# Exploring an antibody interface with a four-helix bundle protein

The target is a four-helix bundle protein from Bacteroidota, or possibly one domain of it: MNEHSHKSFTELEVWKKARALKNEIKELSESFPVEEKYRLTDQIIRSSRGINAAVAEGHGRYTFKDQLHFCIIARGSLSETHNHFIDAFDCKYITEDRLNYFKNKIEEVERLLNGYIAYLRKNV

The starting antibody Fv, numbered sequentially along each chain, is: VH: QVQLVQSGAEVKKPGASVKVSCKAFGYTFTIIILHWVRQAPGQGLEWVGWIILSEGITNYAQKFQGRVTMTRDTSISTAYMELSRLRSDDTAVYYCARLGFSSLSFDIWGQGTMVTVSS VL: DIQMTQSPSSVSASVGDRVTIACRASESIGNKLNWYQQRPGKAPQLLIYAASNLQSGVPSRFSGSGSGTDFTLTINSLQPEDFATYYCQQFSPGTATFGGGTKLEIK

This is the structural model for those sequences.
């Protein structure tokens, strides 16, 4: 069964949720101090956009091994994004409530991504 | 900060096997995609393969198919590369390297393990 | 398999010179091209990823350009620590391929 290879990556639930997350992160990062522009702000924008990019690239790949490889990259980018939120909290750029809000969004994406990874693993 | 520390130099005879280790510090081991790259004396870099540490799934360069095995032990944050039926042209420094997720590049390298294959 | 052709294989230059190193892929790889520096006896170190992005801590005298099949690494105003071997590398599904290397030697 190769249903995922015939649908656009934009129909994947994990891609949709990661897209929403990265857009919220972009908006949040505009509140960070200007001295972070080439540091934390750049890092969190790149890592969050990397989630969507890796899922999209994997979806276009022919083999299940290649698809899995990119989904593992996406999961790594999600973990980096979580770490950047912790850094933002430690720097006092966000409140604990905002940290917890984004943690919950990250966990939702992680569950979807792990489900997709499990599917791909079975087919390698 | 992430650090990759490799096992020490090895001297082997043709036909033997070698197992090189790569221990990860300062990062969650299981989210790493680890690559192995070798370099013969005076030569360029040659990709050997990768392992997804969370899954144990591997992919090897065709040149090494049937001779290389990559494994890991997540309980001690250590990955392994075993190369069997060694030949003199397997003499090289063997590196482990992490794939950076945002950069899609090898942003962290182990120090290298010299493997010498001689009669 | 994607082949990476790197030129020149070696170059002699003086401190303060501008040096350009070329890398050509056998098929289009978009911007998925990385550059590494390797000093004698050391592991390679990432300089540039995705054709033009400097890795953290890399001096601004290094720059990368190109897309598709043709890529360049440029070092403006060479410093003594820049004498090393440079490798380009493409990342494609399931593999990584390095160029043959360019040895930069002090004149």
């Amino acid at each position: 069964m190769n249903e995922h290879s015939h649908k656009s990556f934009t129909e994947l639930e994990v891609w949709k949720k990661a897209r929403a997350l990265k857009n919220e992160i972009k908006e949040l990062s505009e509140s960070f101090p200007v001295e972070e522009k080439y540091r934390l702000t750049d890092q969190i924008i790149r890592s969050s956009r990397g989630i969507n990019a890796a899922v999209a690239e994997g979806h276009g790949r022919y083999t299940f091994k290649d698809q899995l490889h990119f989904c593992i990259i996406a999961r790594g980018s999600l973990s980096e994004t979580h770490n950047h939120f912790i850094d933002a909290f430690d720097c006092k750029y966000i409140t604990e409530d905002r940290l917890n809000y984004f943690k919950n969004k990250i966990e939702e994406v992680e569950r979807l991504l792990n489900g997709y990874i499990a599917y791909l693993r079975k087919n390698v | 900060q992430v650090q990759l520390v490799q096992s020490g130099a090895e001297v082997k005879k043709p036909g033997a096997s070698v197992k090189v280790s790569c221990k990860a510090f300062g990062y969650t081991f299981t989210i790493i995609i680890l690559h192995w790259v070798r370099q013969a004396p005076g030569q360029g870099l040659e990709w050997v393969g990768w392992i997804i540490l969370s899954e144990g799934i591997t992919n090897y360069a065709q040149k090494f198919q049937g001779r290389v095995t990559m494994t890991r032990d997540t309980s001690i944050s250590t990955a392994y590369m075993e190369l069997s039926r060694l030949r003199s042209d397997d003499t090289a420094v063997y590196y482990c390297a992490r794939l950076g997720f945002s950069s899609l590049s090898f942003d962290i390298w182990g120090q290298g393990t010299m493997v010498t294959v001689s009669s | 398999d994607i082949q990476m052709t790197q030129s020149p294989s070696s170059v002699s230059a003086s401190v303060g010179d501008r040096v350009t190193i070329a890398c050509r892929a056998s098929e289009s790889i978009g911007n998925k091209l990385n550059w590494y520096q390797q000093r004698p006896g050391k592991a390679p170190q990432l300089l540039i990823y995705a054709a033009s992005n400097l890795q953290s801590g890399v001096p601004s005298r290094f720059s990368g350009s190109g897309s598709g099949t043709d890529f360049t690494l440029t070092i403006n105003s060479l410093q003594p620590e820049d004498f090393a071997t440079y490798y380009c590398q493409q990342f494609s599904p399931g593999t990584a391929t390095f160029g043959g290397g360019t040895k930069l030697e002090i004149k």

All structures and binding effects here, however plausible, are computed rather than measured.

## Round 1

Should we prioritize making heavy-chain I31Q + light-chain S92D? Yes, predicted binding rises. Heavy-chain I31 only grazes the target, whereas glutamine hydrogen-bonds to target S79. Light-chain S92 has no lasting partner, while the negatively charged aspartate forms a salt bridge with target R61, which loses its contact with light-chain P93. Either new polar pairing could explain the gain, and both replacements carry forward.

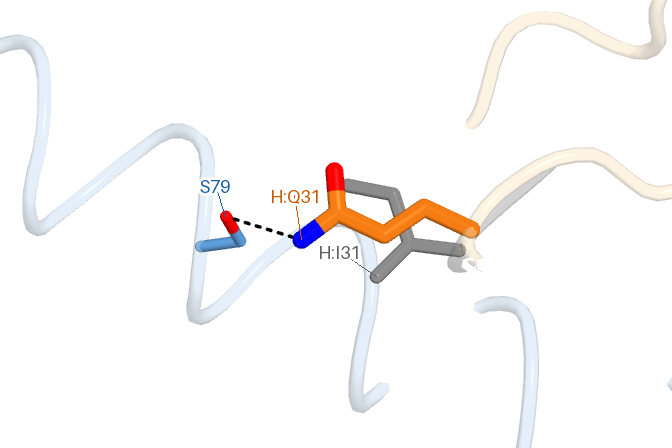
Heavy-chain I31Q beside target S79, with the old side chain gray, the new one orange and the target residue blue. Each close-up shows one of several predicted models, with close polar atoms joined by dashes; some don't hold up in repeat predictions, and the text doesn't count them.

## Round 2

How would heavy-chain E55V + light-chain K32H change the interaction? It is predicted to weaken it greatly. Beforehand, heavy-chain E55 forms a salt bridge with target R121, as light-chain K32 does with target E57. The variant cannot be placed reliably, so the loss of both charge pairs is only a likely explanation. We keep the round 1 design.

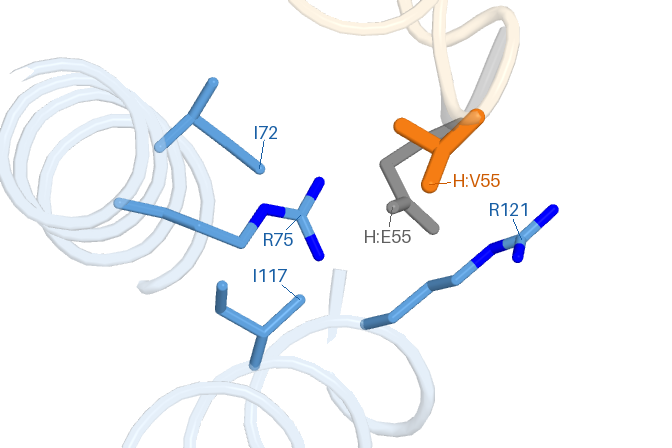
Heavy-chain E55V with target I72, R75, I117 and R121.

## Round 3

Does heavy-chain I33T + light-chain G94Y leave binding intact? No, modelled binding suffers badly, and both are dropped. Heavy-chain I33 rests against target H69 and I72, while light-chain G94 skims target D66. Threonine may supply too little nonpolar surface, or tyrosine too much bulk, but there is no trustworthy pose to check.

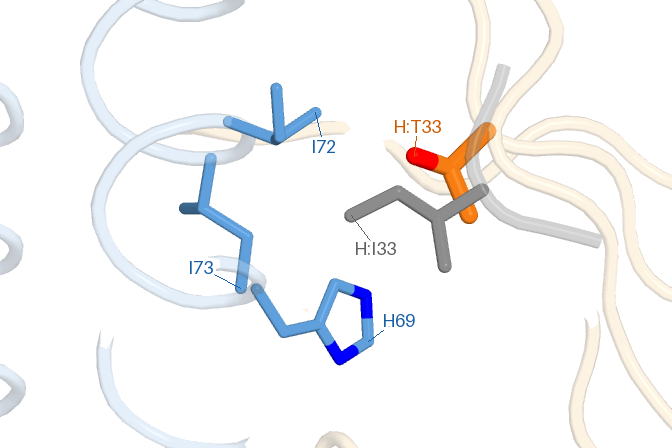
Heavy-chain I33T with target H69, I72 and I73.

## Round 4

Does heavy-chain I52L + L99H weaken or strengthen the association? It weakens it sharply in the prediction, so neither stays. Heavy-chain L52 keeps isoleucine's contacts with target L68 and I72 and adds H69. Heavy-chain H99 still meets target I73 and gains a hydrogen bond to H69.

However, heavy-chain F101 loses its packing against target I73 and E80, and light-chain N53 its hydrogen bond to target R46. The local gains may come at the expense of the wider fit.

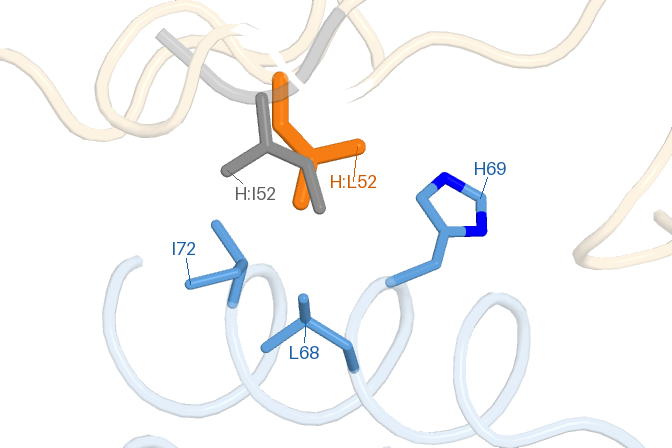
Heavy-chain I52L with target L68, H69 and I72.

## Round 5

Is light-chain F91Y worth prioritizing? Yes, binding is expected to rise. Phenylalanine simply leans on target H69, whereas tyrosine hydrogen-bonds to it. This replacement comes alone, so it earns the credit, probably because the added hydroxyl suits histidine's polar ring. It joins the best design so far.

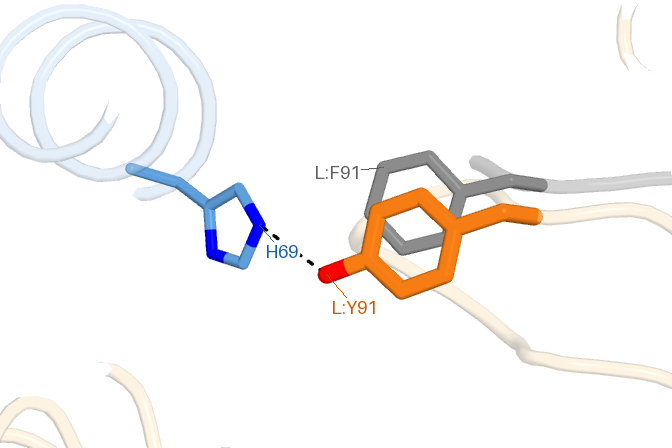
Light-chain F91Y beside target H69.

## Round 6

What would heavy-chain T58S do to the interaction? Predicted binding stays about the same. Both residues make a backbone hydrogen bond with target K65, which apparently does not need threonine's methyl group. The best design so far retains threonine.

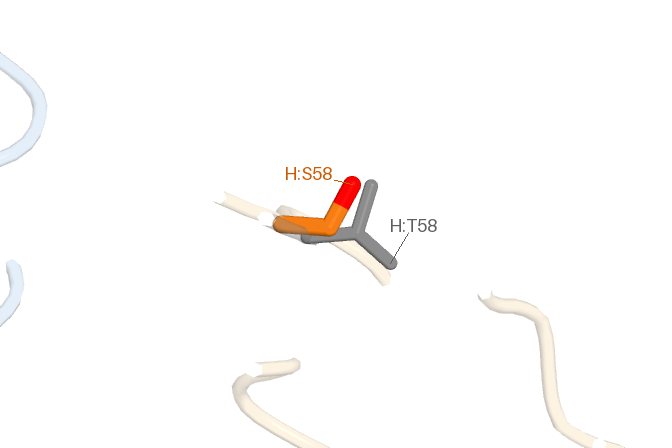
Heavy-chain T58S, with no target residue near enough to draw.

## Round 7

Does heavy-chain S54T preserve binding? No, it impairs computed binding, so serine stays. The hydrogen bond to target R75 survives, and heavy-chain E55 gains a salt bridge to that arginine. Heavy-chain F101 loses contact with target E80, but that also happens harmlessly in round 6. The contacts leave this decline unexplained.

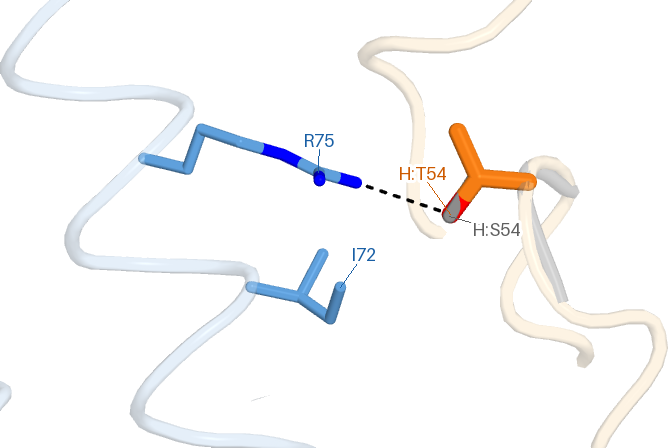
Heavy-chain S54T with target I72 and R75.

## Round 8

Does heavy-chain I33L + I57N loosen or tighten the association? It is predicted to loosen it greatly, and the pair is discarded. At heavy-chain 33, leucine keeps target H69 but loses I72. At heavy-chain 57, isoleucine lies against target K65 and V124, while asparagine only brushes the surface. Altered branching, lost hydrophobic contact or both could be responsible.

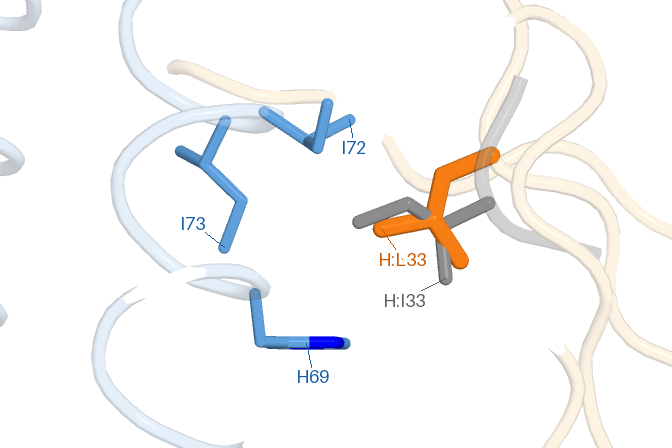
Heavy-chain I33L with target H69, I72 and I73.

## Round 9

Should heavy-chain F101H + light-chain G94S be a priority? Yes, modelled binding improves. Like phenylalanine, heavy-chain H101 lies against target I73, G76 and S77, but its ring nitrogens also allow hydrogen bonds to target E80 and the G76 backbone. Light-chain S94 just reaches target D66, where glycine makes no stable contact.

Histidine looks the likelier contributor, though the pairing prevents a firm assignment. Both replacements enter the best design so far.

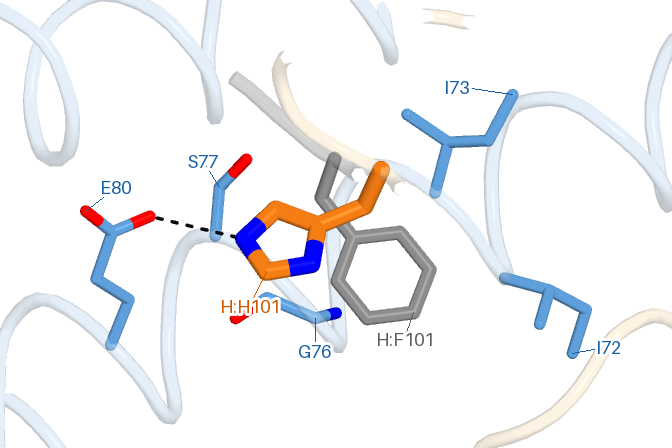
Heavy-chain F101H with target I72, I73, G76, S77 and E80.

## Round 10

How would heavy-chain L104G affect the interaction? It would weaken it, according to the prediction. Leucine covers target I73, and glycine has no side chain to do so. Light-chain Y49 picks up contacts with target R46, but these apparently cannot offset the lost hydrophobic packing. Leucine stays.

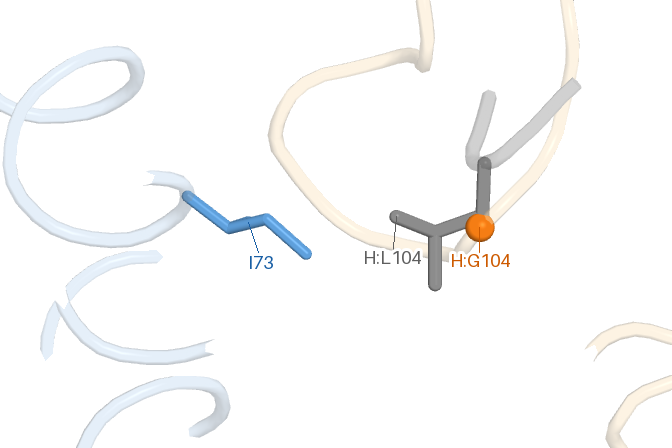
Heavy-chain L104G beside target I73.

## Round 11

Does binding hold up with heavy-chain Q31T + H101T? No, it is predicted to fall, so neither is kept. Heavy-chain T31 loses glutamine's hydrogen bond to target S79. Heavy-chain T101 still bonds to target E80, but gives up the S77 contact and the G76 backbone bond. Threonine is polar, yet may be too short at either site.

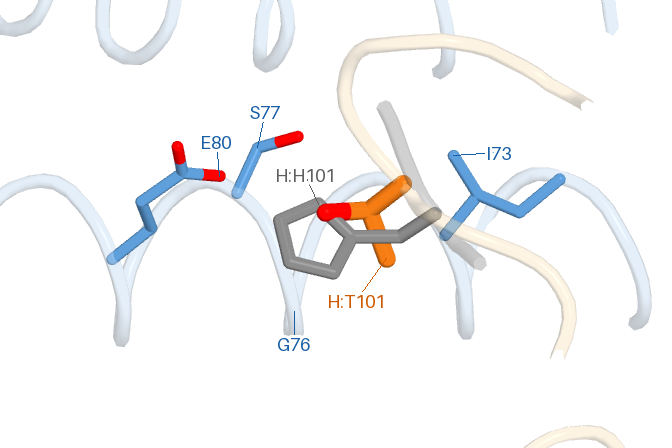
Heavy-chain H101T with target I73, G76, S77 and E80.

## Round 12

Does heavy-chain Q31I + light-chain Q55E strengthen or weaken the association? It weakens the computed association, and we keep the round 9 design. Restoring heavy-chain I31 removes the hydrogen bond to target S79, while light-chain 55 has no persistent contact either way. This supports a role for heavy-chain Q31, although the added charge could act indirectly.

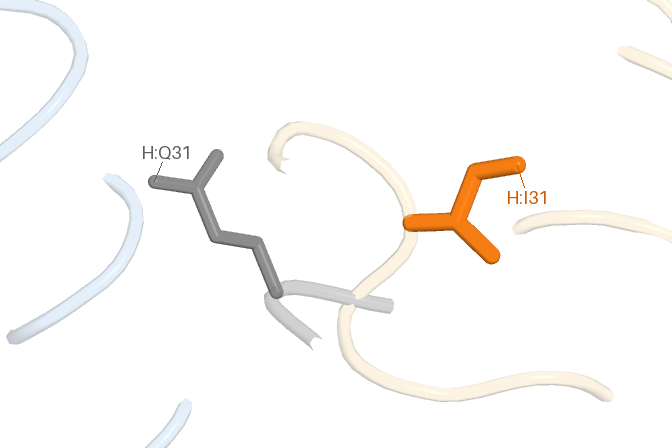
Heavy-chain Q31I, with the old binder laid onto the new pose and no target residue near enough to draw.

## Round 13

Should we prioritize heavy-chain E55I + light-chain Y91V? No, predicted binding drops steeply, and both are set aside. Heavy-chain I55 still touches target R121 and makes a backbone hydrogen bond with it, but cannot reproduce glutamate's salt bridge. Light-chain V91 loses the bond to target H69. Each nonpolar replacement removes a specific polar pairing, and either may be costly.

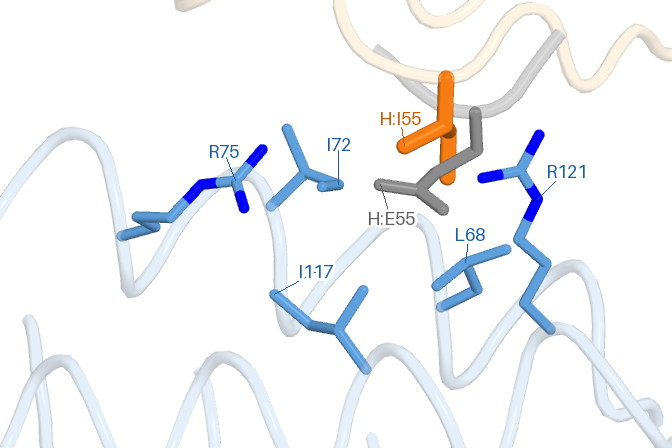
Heavy-chain E55I with target L68, I72, R75, I117 and R121.

## Round 14

How would heavy-chain H101Y + light-chain D92S alter the interaction? It is expected to weaken it, so neither carries forward. Heavy-chain Y101 preserves the ring packing but loses the hydrogen bonds to target G76 and E80. Light-chain S92 removes a like-charge encounter with target D66, but also the salt bridge to R61. The lost bonds seem to outweigh that relief.

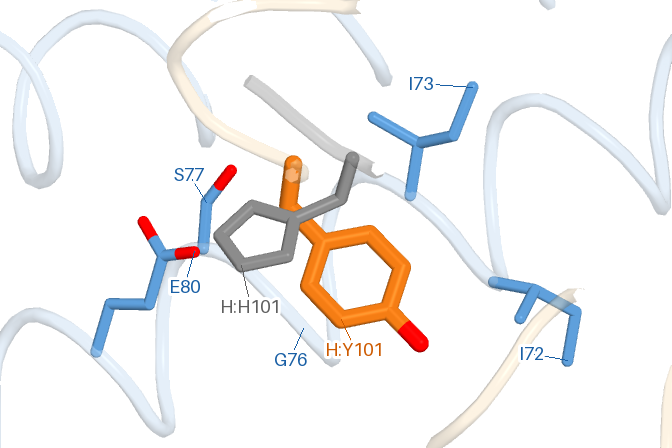
Heavy-chain H101Y with target I72, I73, G76, S77 and E80.

## Round 15

Does light-chain Y91H leave binding intact? No, modelled binding declines. Tyrosine hydrogen-bonds to target H69, whereas histidine finds no consistent partner. Although also aromatic and polar, it probably lacks the reach. Tyrosine stays.

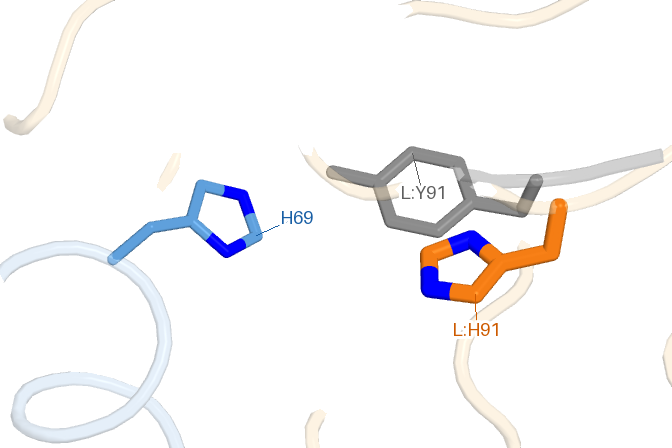
Light-chain Y91H beside target H69.

## Round 16

Does heavy-chain I33M + L99S weaken or strengthen the association? It is predicted to weaken it severely, and both are rejected. Heavy-chain I33 and L99 together cover target H69, I72 and I73. Flexible methionine and small, polar serine may fit this patch poorly, but the variant's placement is too uncertain to tell.

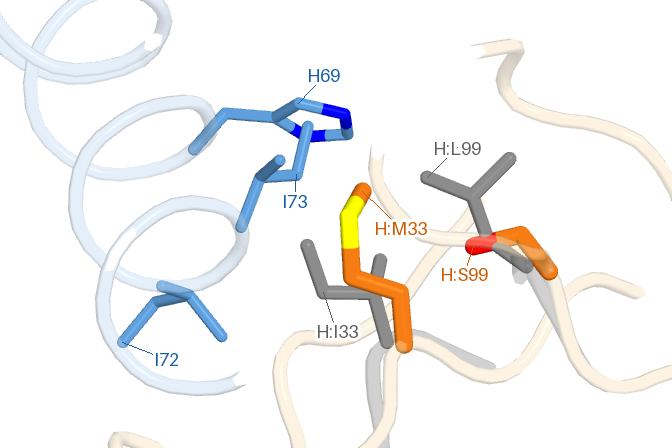
Heavy-chain I33M + L99S laid onto the earlier design's pose, with target H69, I72 and I73.

## What this target wants

The round 9 design is the overall best, with a confidently modelled interface and far better predicted binding than the start. It carries heavy-chain I31Q + F101H and light-chain F91Y + S92D + G94S.

Its sequence is: VH: QVQLVQSGAEVKKPGASVKVSCKAFGYTFTQIILHWVRQAPGQGLEWVGWIILSEGITNYAQKFQGRVTMTRDTSISTAYMELSRLRSDDTAVYYCARLGHSSLSFDIWGQGTMVTVSS VL: DIQMTQSPSSVSASVGDRVTIACRASESIGNKLNWYQQRPGKAPQLLIYAASNLQSGVPSRFSGSGSGTDFTLTINSLQPEDFATYYCQQYDPSTATFGGGTKLEIK

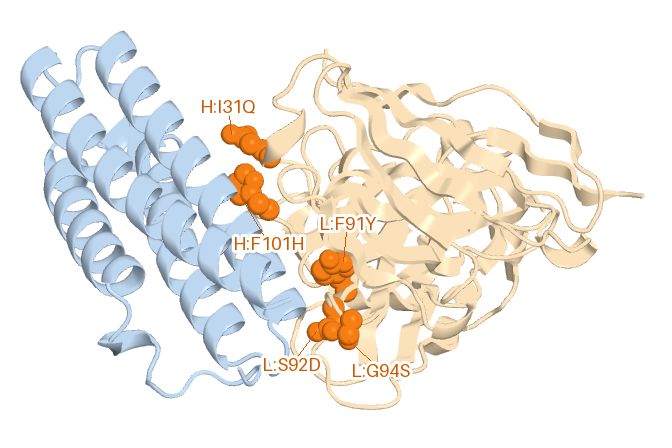
The final complex, with the target pale blue, the binder pale orange and side chains that differ from the start as orange spheres.

The predictions favor a hydrophobic center around target L68, I72 and I73, served by heavy-chain I33, I52, I57, L99 and L104. Around it, they favor polar side chains that reach specific partners: light-chain Y91 for target H69, heavy-chain Q31 for target S79, heavy-chain S54 for target R75, and heavy-chain H101 for target G76 and E80. Complementary charges complete the fit, pairing heavy-chain E55 with target R121, and light-chain K32 and D92 with target E57 and R61, respectively.

The preferences at light-chain 91 and heavy-chain 54 and 104 are the clearest, since the others rest on paired replacements. Overall, the predictions argue against shrinking the hydrophobic center or making it polar, shortening hydrogen-bonding side chains, removing salt bridges, and assuming that a chemically similar replacement is harmless.